# Point mutations in an antibody Fv against a polyhydroxyalkanoic acid system protein

Target, polyhydroxyalkanoic acid system protein: MAKISVERTHDLGKEAARAKADQLAQKLSDSYGLKPQWVGDTLEFKGSGVEGAVEVGEDLIRVDVKLGLLMSAMSGMIKTEIEKALDKALA

Starting Fv: VH: EVQLLESGGGLVQPGGSLRLSCAASGFTLSSYLMGWVRQAPGKGLEWVSSIETDGGTTYYADSVKGRFTISRDNSKNTLYLQMNSLRAEDTAVYYCAKGSGRSTLSPFYYWGQGTLVTVSS VL: DIQMTQSPSSLSASVGDRVTITCRASQYIDSFLNWYQQKPGKAPKLLIYSATRLQSGVPSRFSGSGSGTDFTLTISSLQPEDFATYYCQQNYDDPYTFGQGTKVEIK

The predicted pose of the binder on its target:
Amino acid sequence: MAKISVERTHDLGKEAARAKADQLAQKLSDSYGLKPQWVGDTLEFKGSGVEGAVEVGEDLIRVDVKLGLLMSAMSGMIKTEIEKALDKALA
Amino acid sequence: EVQLLESGGGLVQPGGSLRLSCAASGFTLSSYLMGWVRQAPGKGLEWVSSIETDGGTTYYADSVKGRFTISRDNSKNTLYLQMNSLRAEDTAVYYCAKGSGRSTLSPFYYWGQGTLVTVSS
Amino acid sequence: DIQMTQSPSSLSASVGDRVTITCRASQYIDSFLNWYQQKPGKAPKLLIYSATRLQSGVPSRFSGSGSGTDFTLTISSLQPEDFATYYCQQNYDDPYTFGQGTKVEIK
């Protein structure tokens, strides 16, 4: 199984960054049927052969993803799409 | 306050069995990655086993696969390591460790103080 | 299995020195690399997770860098309480292996 980690710094502050994380989670939910849930400052999600976490800090967002066997073959593409989505959300 | 208290260590003959316990307080054990890491006297750390959240997947080091079983009892908020067919090379301090999140995506954030297992004739 | 090779196995340093410890994975692990500190008779303590992220309560003189296969722990100005053994660990794929450790001793 493949794992992916993407992080970006930001200057939004935690509250605005949480709002951006919700937008990213909604996109992932819509595209892959994931079920996001906040646990403290981490937005956890699971479903459809994907499990992951979005950690939100005052100046950092980190997205970690664990892919099931069938999704692992596309890990490079998925990492790129996460990077694009995160860059767009933080722009 | 998070606390982990290991117990059940001791002296055992080769081929014997022990069950280690790790009593957790200050958090719901079934909501986090949990694991066992051991350290032979004077040696480095060796990952032994991990268990993901409630009903979650278990993982084992090759050296213990088939002999050790990780499990938990959610009603007692306690993690276990059943150790069978013990060998001299299993002699170590066994640490219980809590992940910062639910799966093997997370590091071991908090560690107990360990319990010594000695396997000797 | 992913082998984690630390270098050096031990080093001697003085208070105030900059200390660098390396960790090499035998295969790609992205940023799933953690650093732990262990003092004699004590449990390990998480210092850095995800290769570069400082754990809460850890002094800023500790930093981590790297991704892929080559990783570094740096202590910018060694303090008396930093004399310990340091371990890297990958959590990319099971078995979730540790490096052999690096002992940092007073010179």

The site lies mainly on the target's β-strands and is rich in charged residues, including K3, E7, E44, K46, E55, R62, D64 and K66. Heavy-chain CDR-H2 and CDR-H3 meet it together with all three light-chain CDRs. Numbering is sequential along each chain.

All structures here are computed, so every effect on binding is a prediction rather than a measurement. Each round makes one mutation in the best design so far and is compared with that design.

## Round 1: light-chain R to W at position 53

Tryptophan replaces light-chain R53, a CDR-L2 residue lying against target L60 and the like-charged R62. Predicted affinity rises, and the mutation is kept. W53 retains both neighbours, extends over target E7, E55 and I61, and hydrogen-bonds to E7. The indole probably helps by covering more surface while removing repulsion.

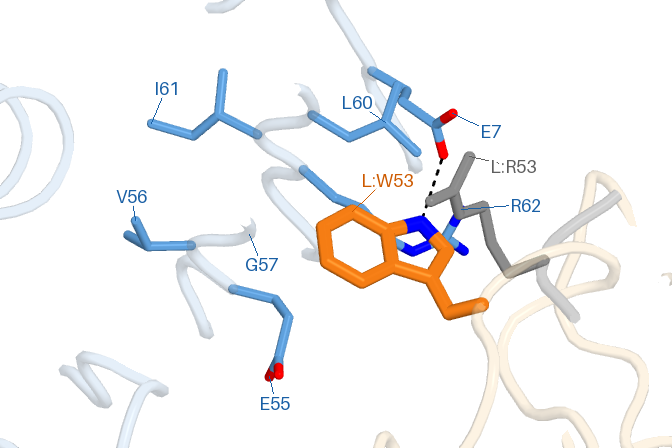
Light-chain R (gray) to W (orange) at position 53, with target residues including E7, L60 and R62 in blue. Here and below, any dashes link polar atoms that lie close in one sampled model; some don't hold up in repeat predictions, and the text doesn't count them.

## Round 2: heavy-chain R to Q at position 102

Heavy-chain R102 in CDR-H3, which holds target E44 through packing, a salt bridge and a backbone hydrogen bond, becomes glutamine. The ranking is essentially unchanged, and arginine stays. Q102 loses only the salt bridge and adds a hydrogen bond to the target F45 backbone, while light-chain S31 gains one to target R62. These may offset the loss.

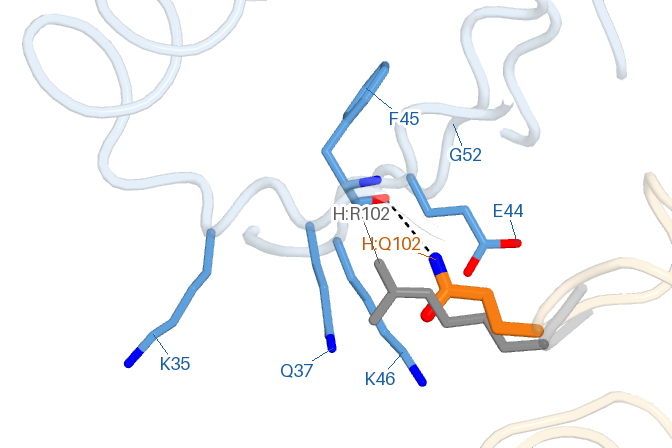
Heavy-chain R to Q at position 102, with target E44 and F45.

## Round 3: heavy-chain G to E at position 55

Glutamate replaces heavy-chain G55 in CDR-H2, which has no consistent target contact. The variant ranks higher and is carried forward. The new side chain only grazes target K46, so direct contact explains little, although attraction between the opposite charges may contribute.

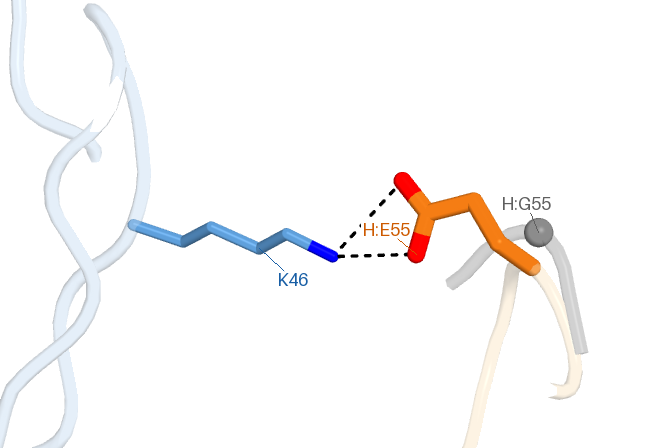
Heavy-chain G to E at position 55, with target K46.

## Round 4: heavy-chain R to Q at position 102

With heavy-chain E55 now present, glutamine again replaces R102, the packing and salt-bridge partner of target E44. Predicted affinity falls, and arginine is retained. Q102 rests on E44 with a backbone hydrogen bond but no charge pairing. Given round 2, the salt bridge seems useful, though not decisive in every comparison.

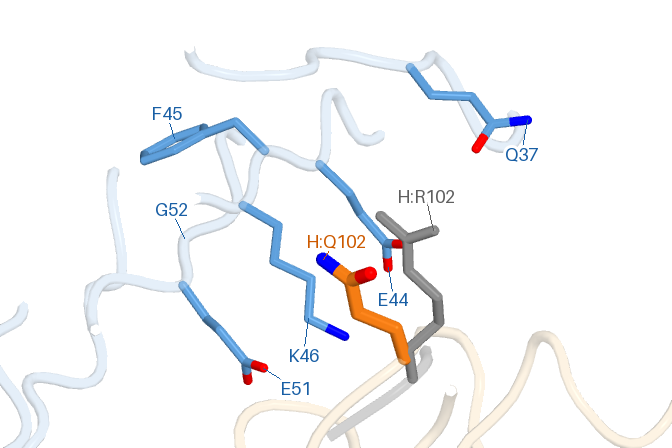
Heavy-chain R to Q at position 102, with target E44, F45 and K46.

## Round 5: light-chain Y to W at position 49

Light-chain Y49, a framework residue that lies against target E55 and hydrogen-bonds to it, becomes tryptophan. The modelled interface deteriorates sharply, so tyrosine remains. W49 keeps the packing without the hydrogen bond, and new bonds from light-chain S31 to target S5 and R62 do not compensate. The missing hydroxyl and larger ring may both be costly.

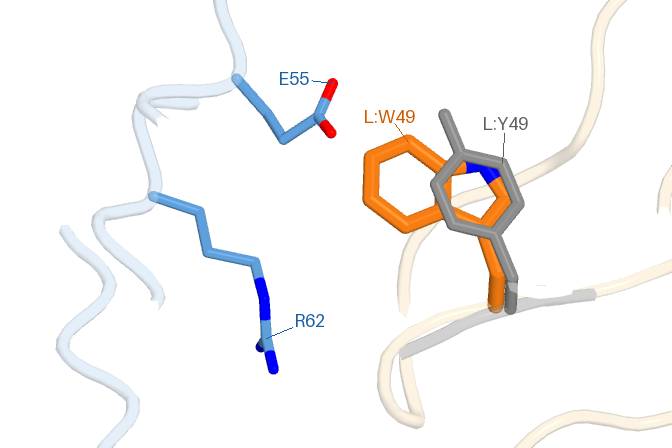
Light-chain Y to W at position 49, with target E55 and R62.

## Round 6: heavy-chain D to E at position 54

Heavy-chain D54 in CDR-H2, salt-bridged to target K46, is lengthened to glutamate. Predicted affinity holds about level, and aspartate stays. E54 makes only marginal contact with K46, suggesting that nearby negative charge matters more here than an exact pairing.

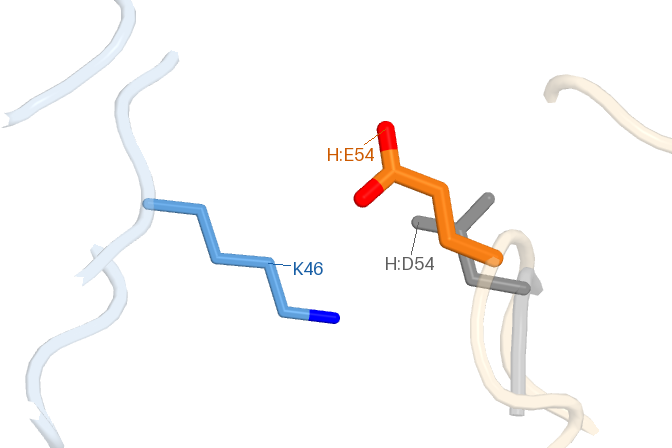
Heavy-chain D to E at position 54, with target K46.

## Round 7: light-chain W to E at position 53

Glutamate replaces light-chain W53, which covers target E7, E55, L60, I61 and R62. The variant ranks far lower and is dropped. Its placement on the target is too uncertain to assign contacts. Glutamate could in principle pair with R62, but it probably sacrifices broad packing and repels target E7 and E55.

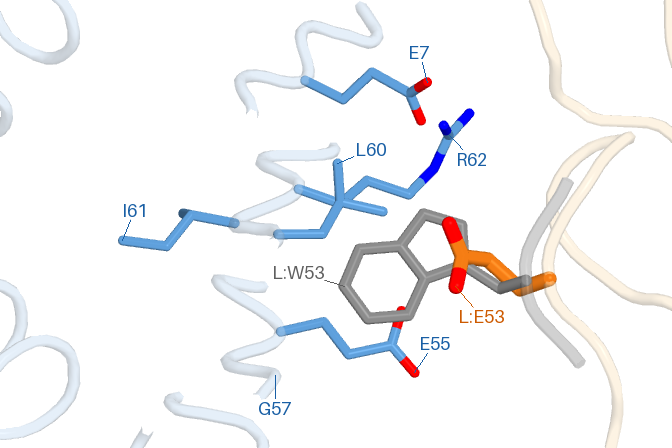
Light-chain W to E at position 53, with target E7, E55 and R62.

## Round 8: heavy-chain T to Q at position 104

Heavy-chain T104 in CDR-H3, hydrogen-bonded to target K3 through both backbone and side chain, becomes glutamine. Predicted affinity falls steeply, and threonine is kept. No reliable binding geometry emerges. The longer side chain may be unable to reproduce the short reach of the threonine hydroxyl.

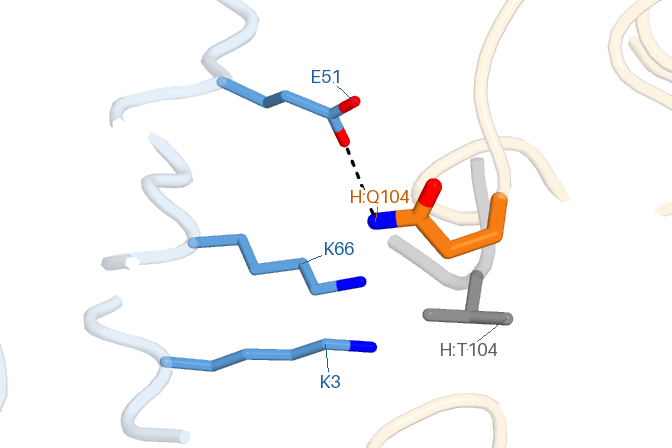
Heavy-chain T to Q at position 104, with target K3, E51 and K66.

## Round 9: light-chain F to A at position 32

Alanine replaces light-chain F32 in CDR-L1, whose ring lies across target K3, I4, S5 and D64. This design ranks much lower and is set aside. The complex cannot be modelled with confidence, but a methyl group presumably leaves bare much of the strand surface that the ring covers.

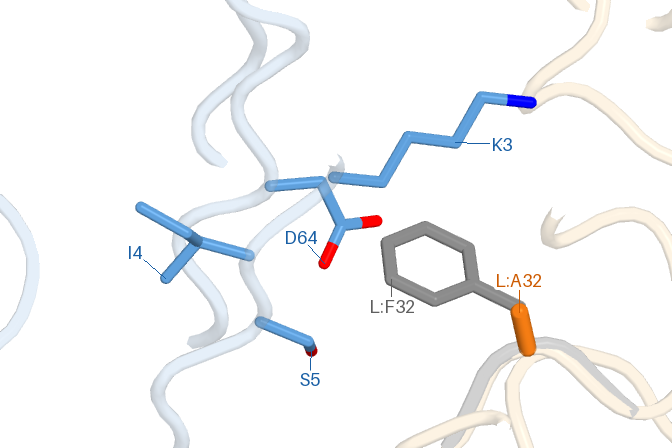
Light-chain F to A at position 32, laid onto the earlier design's pose, with target K3, I4, S5 and D64.

## Round 10: light-chain T to L at position 52

Light-chain T52 in CDR-L2, which just brushes target E7, becomes leucine. There is no clear change in rank, so threonine stays. L52 packs against E7, but added nonpolar contact with this charged residue apparently offers little.

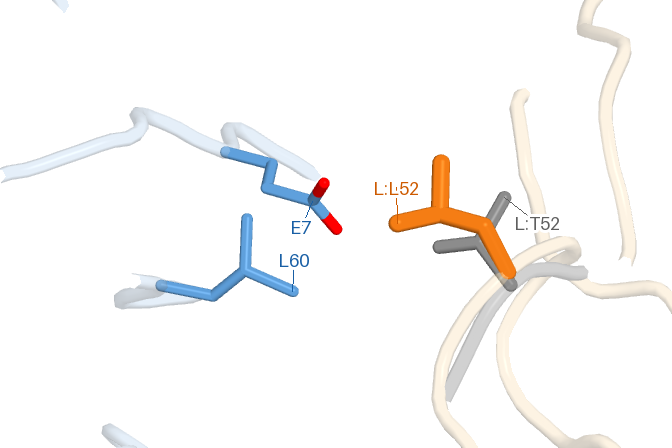
Light-chain T to L at position 52, with target E7 and L60.

## Round 11: light-chain Y to L at position 28

Leucine replaces light-chain Y28 in CDR-L1, which lightly touches K79 on a target helix. The modelled interface deteriorates, and the mutation is discarded. L28 has no persistent target contact, while light-chain S31 gains hydrogen bonds to target S5 and R62. These changes do not readily explain the decline.

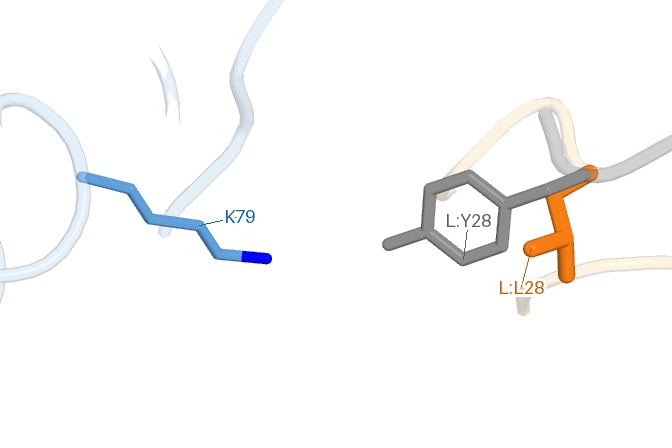
Light-chain Y to L at position 28, with target K79.

## Round 12: heavy-chain L to F at position 105

Heavy-chain L105 in CDR-H3, seated among target K3, G52, D64, V65 and K66, becomes phenylalanine. Predicted affinity falls by a wide margin, so leucine remains. F105 keeps those neighbours and also reaches target E51 and A53. The wider contact may reflect crowding by a rigid ring.

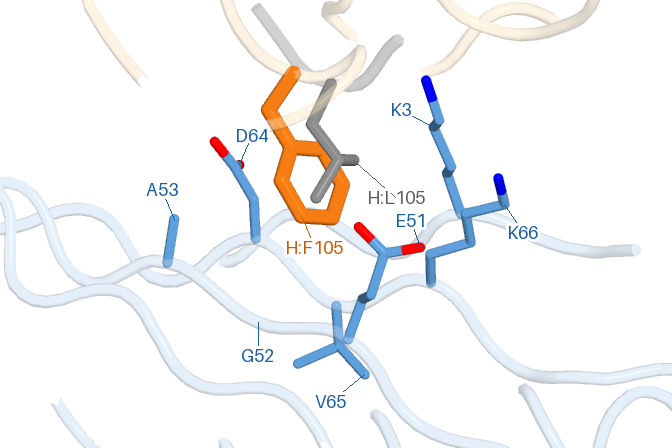
Heavy-chain L to F at position 105, with target E51, A53, D64 and K66.

## Round 13: heavy-chain R to H at position 102

Histidine replaces heavy-chain R102, the salt-bridge partner of target E44. The variant ranks far lower and is not kept. Its docking is uncertain. Histidine is shorter and mostly neutral, but glutamine also lacks the charge and costs less, so ring shape may be an additional problem.

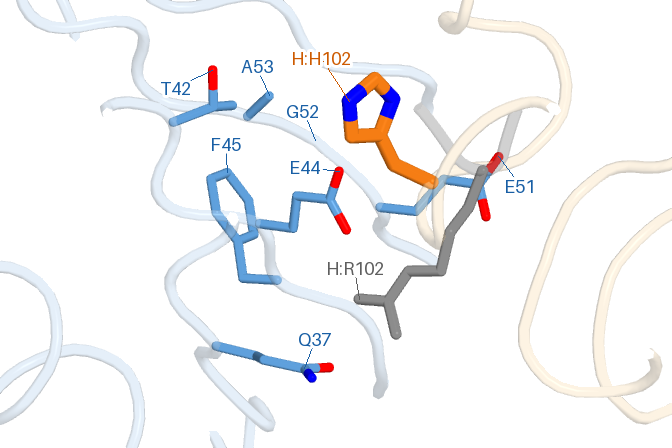
Heavy-chain R to H at position 102, with target Q37, E44 and F45.

## Round 14: light-chain Y to F at position 49

Light-chain Y49, packed and hydrogen-bonded to target E55, becomes phenylalanine. Predicted affinity falls, leaving tyrosine in place. F49 scarcely reaches E55. Because the two side chains differ only by a hydroxyl, this supports a role for the hydrogen bond, which tryptophan also loses.

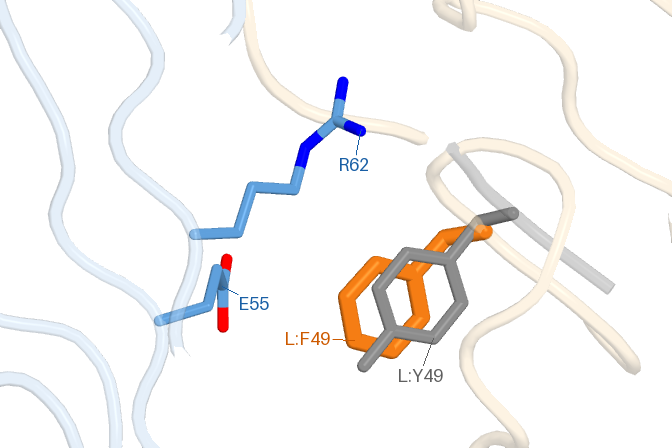
Light-chain Y to F at position 49, with target E55 and R62.

## Round 15: heavy-chain L to M at position 105

Methionine replaces heavy-chain L105 amid target K3, G52, D64, V65 and K66. The design ranks lower, and leucine is retained. M105 touches the same residues, so the contacts give no explanation. Branched leucine may fit more snugly, with less flexibility to lose.

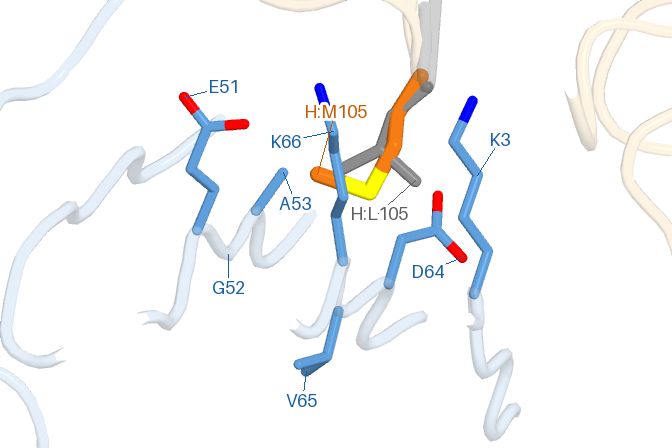
Heavy-chain L to M at position 105, with target K3, D64 and K66.

## Round 16: light-chain S to K at position 31

Light-chain S31 in CDR-L1, in glancing contact with target S5, becomes lysine. The modelled interface improves, and the mutation is adopted. K31 forms a salt bridge with target E7, probably because its long, positive side chain reaches a carboxylate beyond the range of serine.

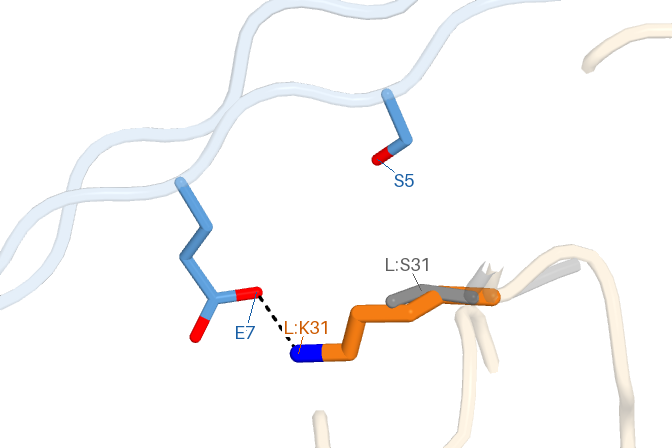
Light-chain S to K at position 31, with target S5 and E7.

## Round 17: heavy-chain L to M at position 105

With light-chain K31 in place, methionine again replaces heavy-chain L105, which contacts target K3, G52, D64, V65 and K66. Predicted affinity falls, and leucine stays. The neighbours are again unchanged, consistent with a preference for leucine's shape in both backgrounds.

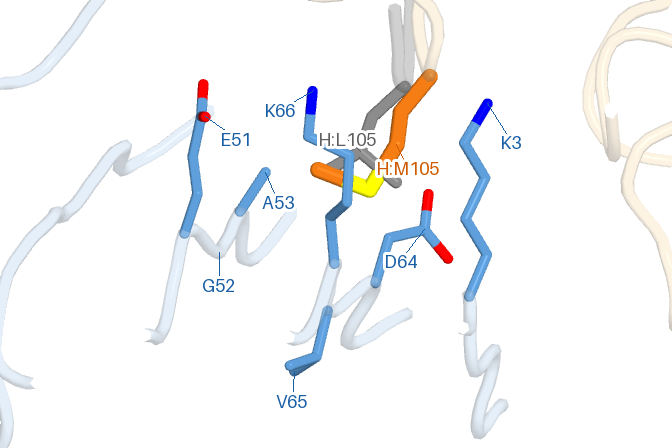
Heavy-chain L to M at position 105, with target G52, V65 and K66.

## The final design

The best design overall comes from round 16 and ranks far higher than the start. It combines light-chain R to W at position 53, heavy-chain G to E at position 55 and light-chain S to K at position 31. In its confidently modelled interface, heavy-chain D54 and E55 both form salt bridges with target K46.

Final Fv: VH: EVQLLESGGGLVQPGGSLRLSCAASGFTLSSYLMGWVRQAPGKGLEWVSSIETDEGTTYYADSVKGRFTISRDNSKNTLYLQMNSLRAEDTAVYYCAKGSGRSTLSPFYYWGQGTLVTVSS VL: DIQMTQSPSSLSASVGDRVTITCRASQYIDKFLNWYQQKPGKAPKLLIYSATWLQSGVPSRFSGSGSGTDFTLTISSLQPEDFATYYCQQNYDDPYTFGQGTKVEIK

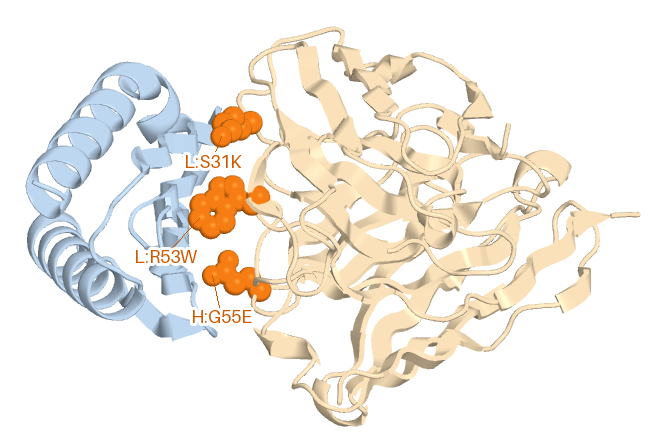
The final complex, with the target pale blue, the Fv pale orange and side chains that differ from the start as orange spheres.

## What the predictions favor against this target

The predictions favor well-fitted packing on the strands: leucine at heavy-chain 105 against target D64 to K66, phenylalanine at light-chain 32 over target K3 to S5, and tryptophan at light-chain 53 across target E7, E55 and L60 to R62. Hydroxyl-bearing residues are preferred at heavy-chain T104 and light-chain Y49, which bond to target K3 and E55, respectively.

Around this core they favor complementary charge: lysine at light-chain 31 for target E7, arginine at heavy-chain 102 for target E44, and acidic residues at heavy-chain 54 and 55 for target K46.

In the heavy chain, the models argue against phenylalanine or methionine at 105, glutamine at 104, and histidine or, less consistently, glutamine at 102. In the light chain, they argue against arginine or glutamate at 53, removing the rings at 28 and 32, and exchanging Y49 for an aromatic residue without its hydroxyl.